The target is small ribosomal subunit protein uS4 from Pyrobaculum neutrophilum: MGGLKKPKKKYLAGKPKKIWNKQLLLEELQLMGEYGLRNKKELWLARAHLKWIVRRARSLLSMTAEERAPLELPFKEKLYKMGFIEDPNVPLDRVLSLDVRAILERRLQTIVYRMGLAKSIYHARQLIVHGHIAVAGRRVSSPGFLVPRELEDKISLIQ

The starting design is a 73-residue minibinder: HLEGSARSLESLMREFVADAREAVQIGRRWLADKEDGIDPDIVHTWVEQELGFFRDEYDAARRAYDDAMRRMQ

This is the structural model for those sequences.
Amino acid sequence: MGGLKKPKKKYLAGKPKKIWNKQLLLEELQLMGEYGLRNKKELWLARAHLKWIVRRARSLLSMTAEERAPLELPFKEKLYKMGFIEDPNVPLDRVLSLDVRAILERRLQTIVYRMGLAKSIYHARQLIVHGHIAVAGRRVSSPGFLVPRELEDKISLIQ
Amino acid sequence: HLEGSARSLESLMREFVADAREAVQIGRRWLADKEDGIDPDIVHTWVEQELGFFRDEYDAARRAYDDAMRRMQ
């Protein structure tokens, strides 16, 4: 779980205790419905990616300006190229406040839906899983494929 | 100084390796979970993209460091 400080667990880190599950479960269900996810692990994969982005931003912020100088722009340019941020020049402090929705918006399923190629987020998932979507001329069947900015305009239906 | 940047780059490179290892471990765990299985294609695609992301970060940081070192000498 990426967004909340979790209590201890007996076996698997990342699964909260039952007492705290109600609010986390409602958040998970809302996000799963909004983005058309079929398994809660799809949300957890997005949260893992966000966790690494945030950790990287913290590592950079802990450096002196001289240490950070050759490292900061490549990091932020990569985030911009993936579409996680809208401006490659945002302060690193803003990267720390990214929400998991920034990752979920880059899923092929989400983009197919927002482009209007599908009538619903679930229809978008069906199109992808059944092999009706190409990215840069190649069929992609994973709804969770994260689409870089440069490939957004290369998404098309295959008959 | 660029010497401080070399130490910070080394630390960051260790982070990339650790994160890549974690991504593989997550993938293995999710593929093995029979009780609440996730589509294997989703997991495989995710692992491939995460490893690619970390490799791209590493390569970009190394290039920036090498360019900075060349400029000093």

Two binder helices and their connecting loop cover the site. At its center, target L45, H49 and W52 lie beside the positively charged K51, R55 and R56. Target M63 to L71 form one flank, while N39, K41 and S141 to L146 form the other.

Every structure and binding effect here is computed, and none is measured. Mutations are always in the binder, and each mutant is compared with the template, the best design so far.

What does W30L+E50A do? W30, in helix 1, rests against target K41 and L45; E50, in helix 2, hydrogen-bonds to target H49 and touches W52. Predicted affinity increases slightly, and this mutant becomes the template. L30 keeps both neighbors, while A50 keeps W52 but loses the hydrogen bond. Smaller nonpolar side chains seem sufficient, though neither mutation can be credited alone.

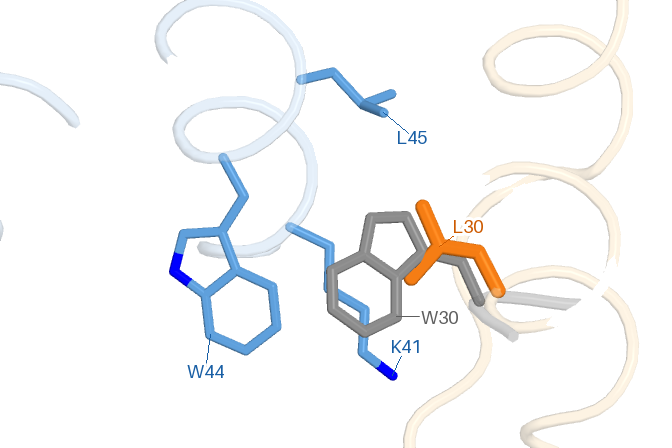
W30L beside target K41, W44 and L45, with the old side chain gray, the new one orange and target residues blue. Each close-up shows one of several predicted models, with close polar atoms joined by dashes; the text counts only contacts that most of the models share.

How does D41R+F53M fare? In helix 2, D41 grazes target S141 and S142, and F53 leans on target K78 and L79. The mutant scores level with the template, which stays. R41 hydrogen-bonds to the backbone of target V129, while M53 keeps only K78, so gain and loss may cancel.

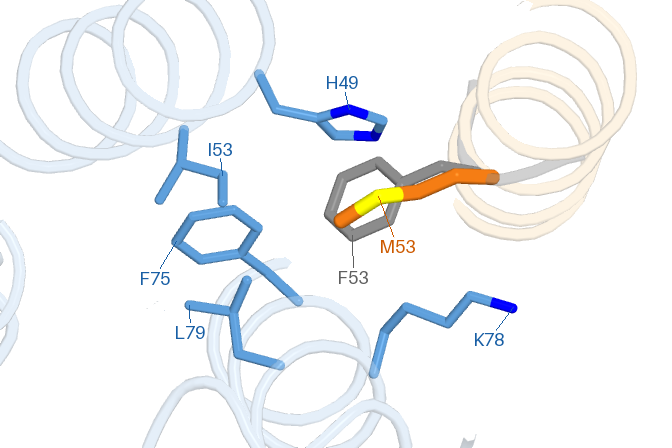
F53M among target H49, K78 and L79.

What about D41R alone, replacing the aspartate near those two target serines? Predicted affinity is essentially unchanged. Arginine again reaches the target V129 backbone, but a peripheral hydrogen bond may merely replace one to water.

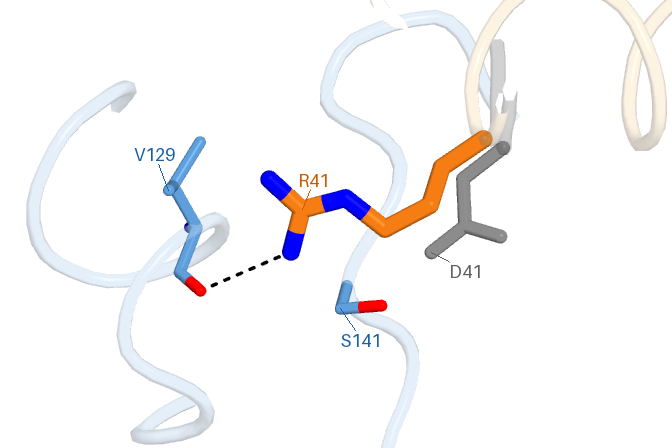
D41R with target V129 and S141.

Does A64Y matter? A64, late in helix 2, only brushes target P70. The mutation is computed to be neutral. Tyrosine meets target P70 and L71 and hydrogen-bonds to the P70 backbone, added contacts that bring no evident benefit.

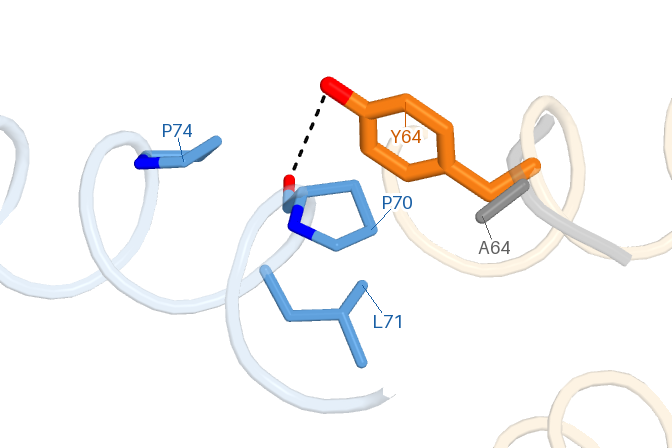
A64Y near target P70, L71 and P74.

What follows from S8R+A64F? S8, in helix 1, touches target M63 and hydrogen-bonds to E67, while A64 sits at the edge of target P70. The mutant scores about the same as the template. R8 forms a salt bridge with target E67, and F64 covers target P70 and L71. This flank appears to tolerate bulk without rewarding it.

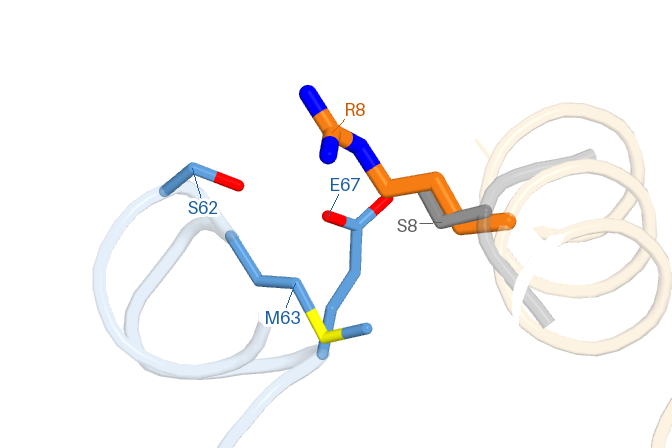
S8R alongside target S62, M63 and E67.

How does F53M behave alone, removing the ring that meets target K78 and L79? Predicted affinity holds steady, and the template is retained. The flexible methionine reaches target H49, K78, M82 and L146, apparently an even exchange for the ring.

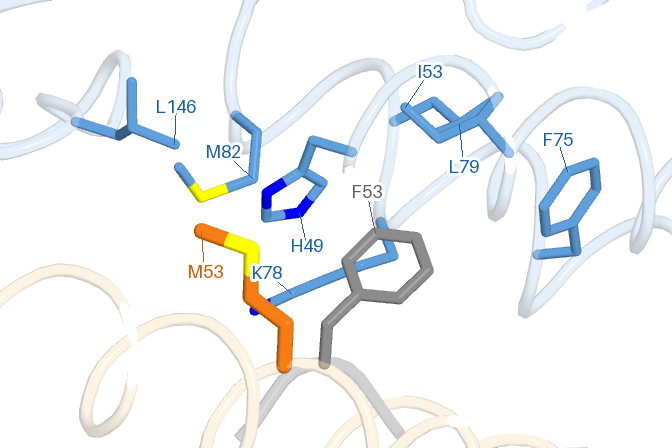
F53M with target residues including H49, K78, M82 and L146.

What happens with S5I+F16A? In helix 1, S5 scarcely reaches target E67, and F16 lies against target R56. The pair is computed to be slightly favorable and is carried forward. I5 settles against target E66 and E67, while A16 largely withdraws from R56. Isoleucine may cover the glutamates' carbon segments, or alanine may relieve crowding; the two effects are not separated.

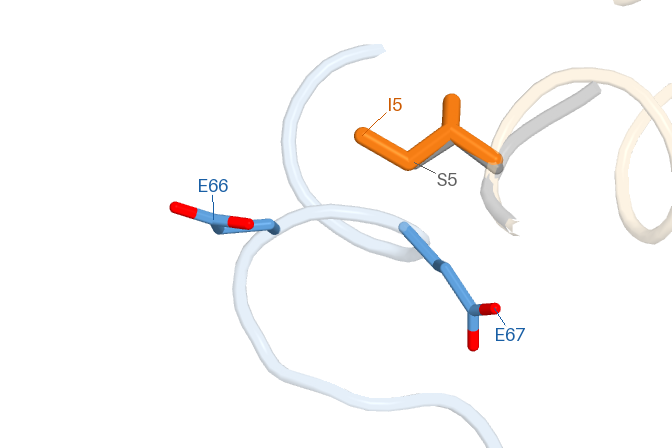
S5I next to target E66 and E67.

Where does W46F+F53M land? W46, in helix 2, contacts target L45, A48 and W52 and hydrogen-bonds to the L45 backbone; F53 touches target K78 and L79. The mutant scores slightly above the template and replaces it. F46 loses the hydrogen bond but adds target H49, and M53 shifts to target W52. Since F53M was neutral on an earlier template, a better fit of the smaller ring at 46 is plausible, though the mutations may cooperate.

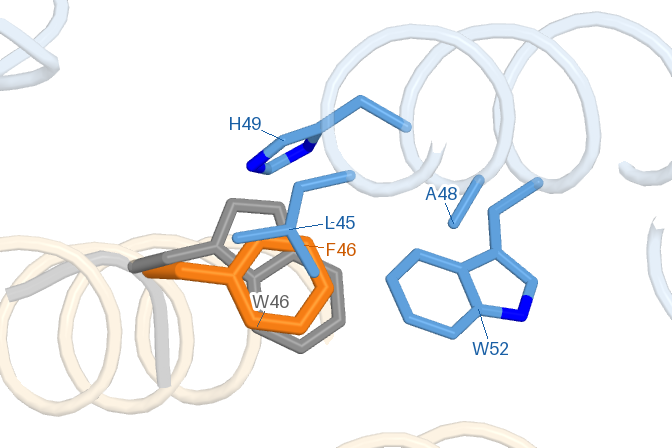
W46F amid target L45, A48, H49 and W52.

What is the effect of A50M+F54M? A50 now only skims target H49 and W52, and its helix neighbor F54 rests on W52. Predicted affinity hardly moves. Both methionines touch target W52, and M50 also engages H49. Binder E15 and D19 lose their salt bridges to target R56, possibly offsetting the added packing.

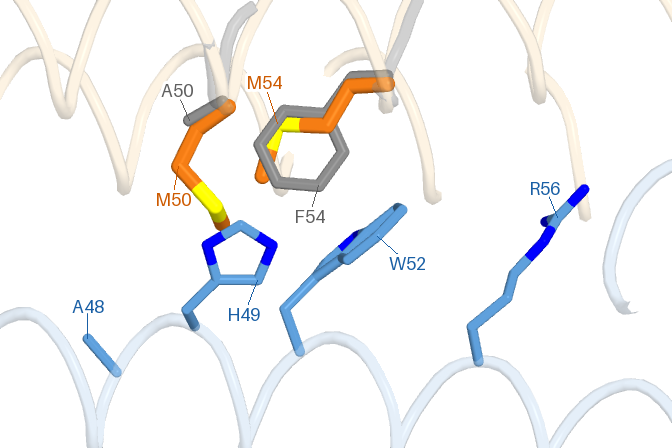
A50M+F54M around target A48, H49, W52 and R56.

What does S8A change, given that the serine hydrogen-bonds to target E67? The mutant scores on a par with the template. Alanine still touches E67, suggesting that the hydroxyl is dispensable.

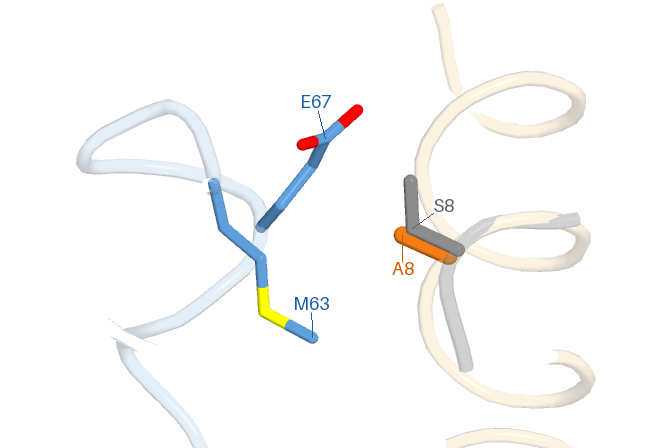
S8A near target M63 and E67.

How does D41R do on this template, where D41 hydrogen-bonds to target S141? It is again computed to be neutral. Arginine contacts target V129, S141 and S142, but binder T45 and F46 each lose some packing. Neither charge seems preferred at 41.

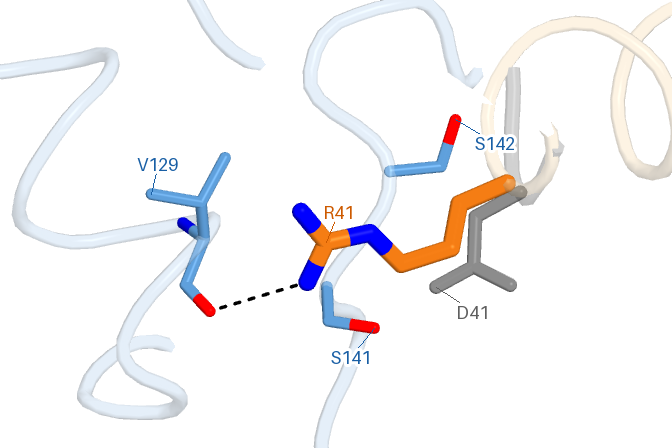
D41R beside target V129, S141 and S142.

What comes of A16E, at an alanine just within reach of target R56? Predicted affinity stays about the same. The glutamate forms a salt bridge with R56, but binder E15, D19 and E57 already pair with that arginine, so another acid probably adds little.

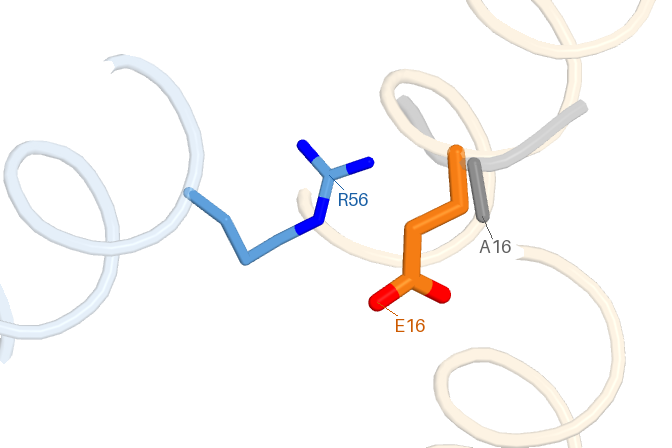
A16E with target R56.

How does E22L compare? E22, in helix 1, forms a salt bridge with target K51 and both touches and hydrogen-bonds to target W52. Predicted affinity decreases, so E22 stays. Leucine makes only glancing contact with W52, and binder E15 loses its links to target R56 and S59. The likely cost is the missing carboxylate, which can serve both a lysine and a tryptophan NH.

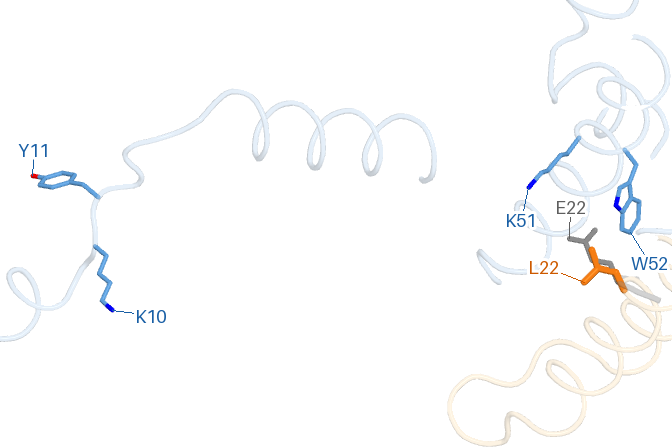
E22L among target K10, Y11, K51 and W52.

What does D36Y+G37Q do in the loop? D36 hydrogen-bonds to target N39 and pairs with the charge of K41, while G37 lies lightly against N39. The mutant scores even with the template. Both new residues make backbone hydrogen bonds to target N39, and Y36 also to K41. Reliance on the backbone may explain why these side chains can vary.

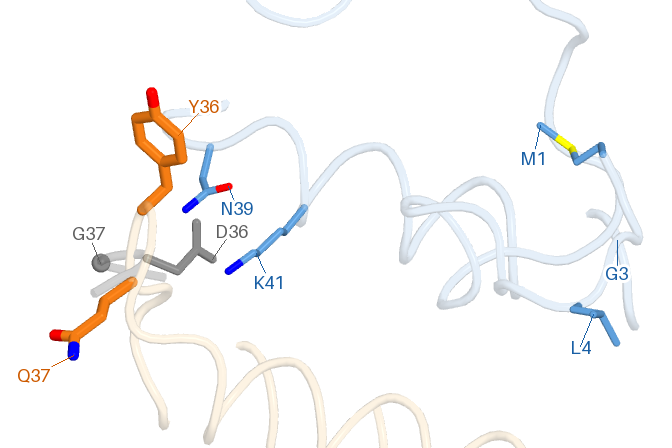
D36Y+G37Q with target residues including N39 and K41.

What happens with F46Y, where the phenylalanine nestles among target L45, A48, H49 and W52? The mutation is computed to be unfavorable and is dropped. Tyrosine hydrogen-bonds to the target backbone at L45 and H49 but loses contact with A48. Those bonds may not repay the cost of stripping water from a hydroxyl and fitting it into a snug space.

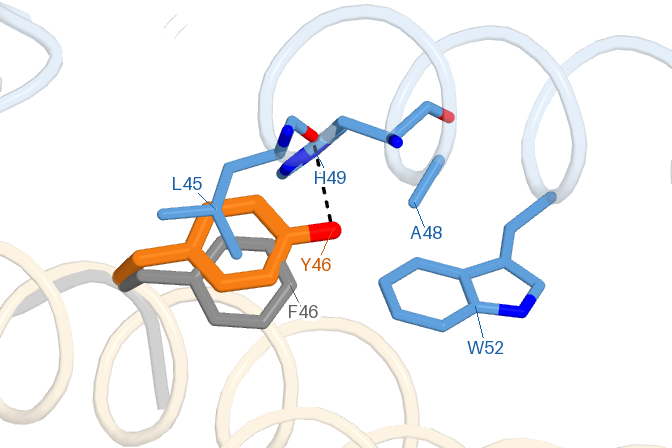
F46Y amid target L45, A48, H49 and W52.

Does H1G make a difference? The binder's first residue touches and hydrogen-bonds to target E66. Predicted affinity is little changed. Glycine gives up nearly all of that contact, which is perhaps worth little at a mobile chain end.

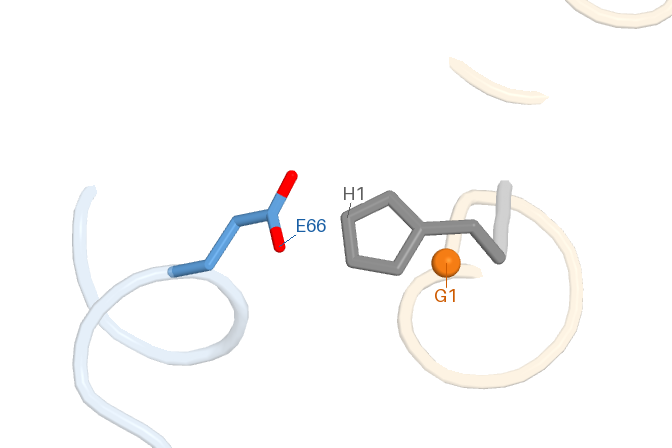
H1G next to target E66.

How does A23V+F46Y fare? A23, in helix 1, abuts target W52, which F46 also contacts along with L45, A48 and H49. The mutant scores far below the template. V23 still touches W52, Y46 hydrogen-bonds to target L45 and H49, and contacts shift around binder I5 and S8. The drop exceeds that of F46Y alone, suggesting that branched valine crowds W52 or strains the helix, at least alongside tyrosine.

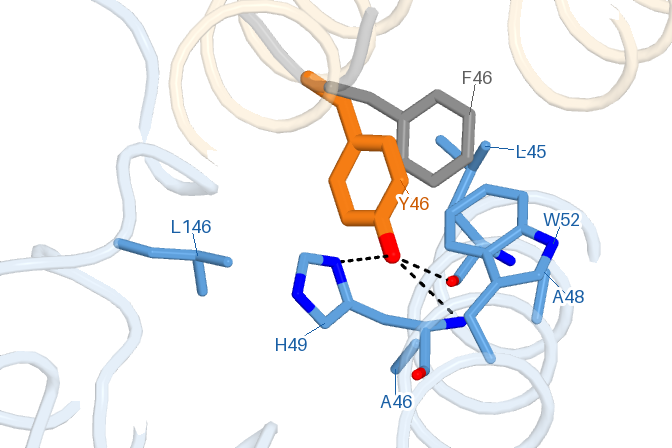
F46Y with target residues including L45, H49, W52 and L146.

And E35D+F46Y? E35, in the loop, has no lasting target contact, while F46 sits among target L45, A48, H49 and W52. Predicted affinity decreases, and the template stands. D35 likewise stays clear of the target, and Y46 again trades target A48 for backbone hydrogen bonds. The resemblance to F46Y alone points to the tyrosine.

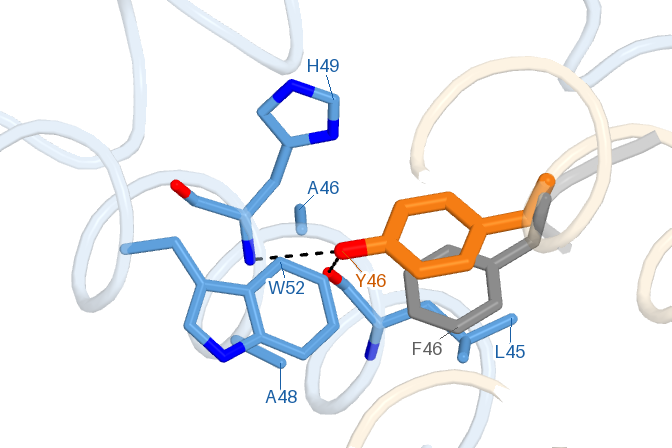
F46Y beside target L45, A46, A48, H49 and W52.

What results from L9A, at a helix 1 leucine that lies against target L71? The mutation is computed to be slightly favorable and joins the template. Alanine nearly loses L71, while binder S8 gains contact with target M63 and binder A60 with target P74. The helices may settle differently, but other contacts disappear, so the cause is unclear.

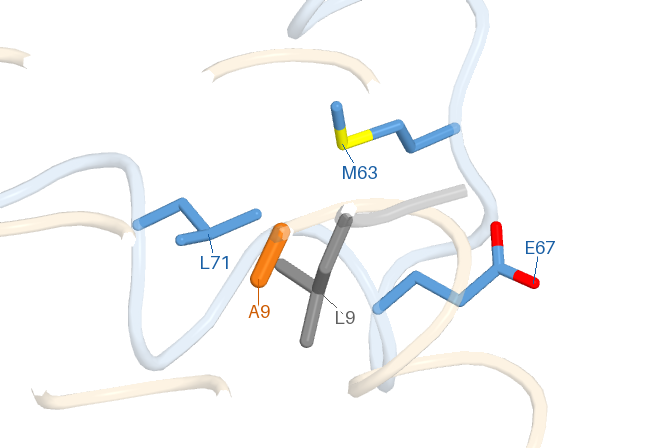
L9A near target M63, E67 and L71.

The best design overall carries S5I+L9A+F16A+W30L+W46F+E50A+F53M and, although each step is slight, scores far above the start, with a confidently predicted interface: HLEGIARSAESLMREAVADAREAVQIGRRLLADKEDGIDPDIVHTFVEQALGMFRDEYDAARRAYDDAMRRMQ

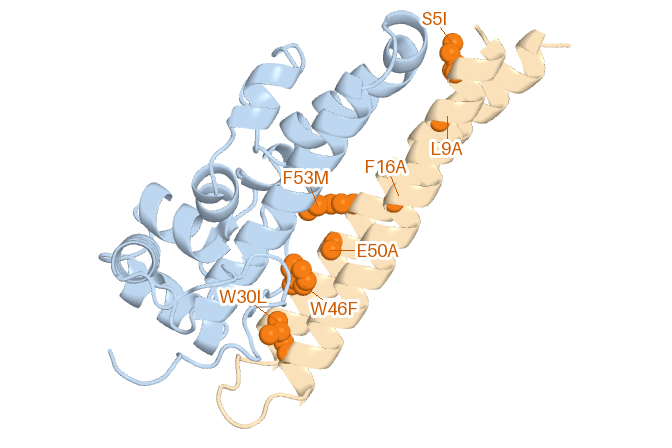
The final complex, with the target pale blue, the binder pale orange and side chains that differ from the start as orange spheres.

The predictions favor a binder that surrounds target W52 and its helix with closely fitting nonpolar side chains. That means phenylalanine at binder position 46 and alanine at 23, supported by I26, L30, A50, M53 and F54. Positions 50, 53 and 54 accept more than one hydrophobic option. Tyrosine at 46 is best avoided, especially together with valine at 23.

Around this core, the predictions favor acids facing the target's positive charges. Binder E22 should keep its carboxylate for target K51 and W52, rather than become leucine. Binder E15, D19 and E57 pair with target R56, while the loop holds target N39 and K41, partly through its backbone. Binder I42, T45 and Q49 cover target S142 to L146, though no mutant tests them.

Early in helix 1, the favored combination is isoleucine at 5 with alanine at 9 and 16. Larger side chains at 8, 41 and 64 add contacts without raising predicted affinity, so a good fit at the center appears to matter more than extra bonds at the edges.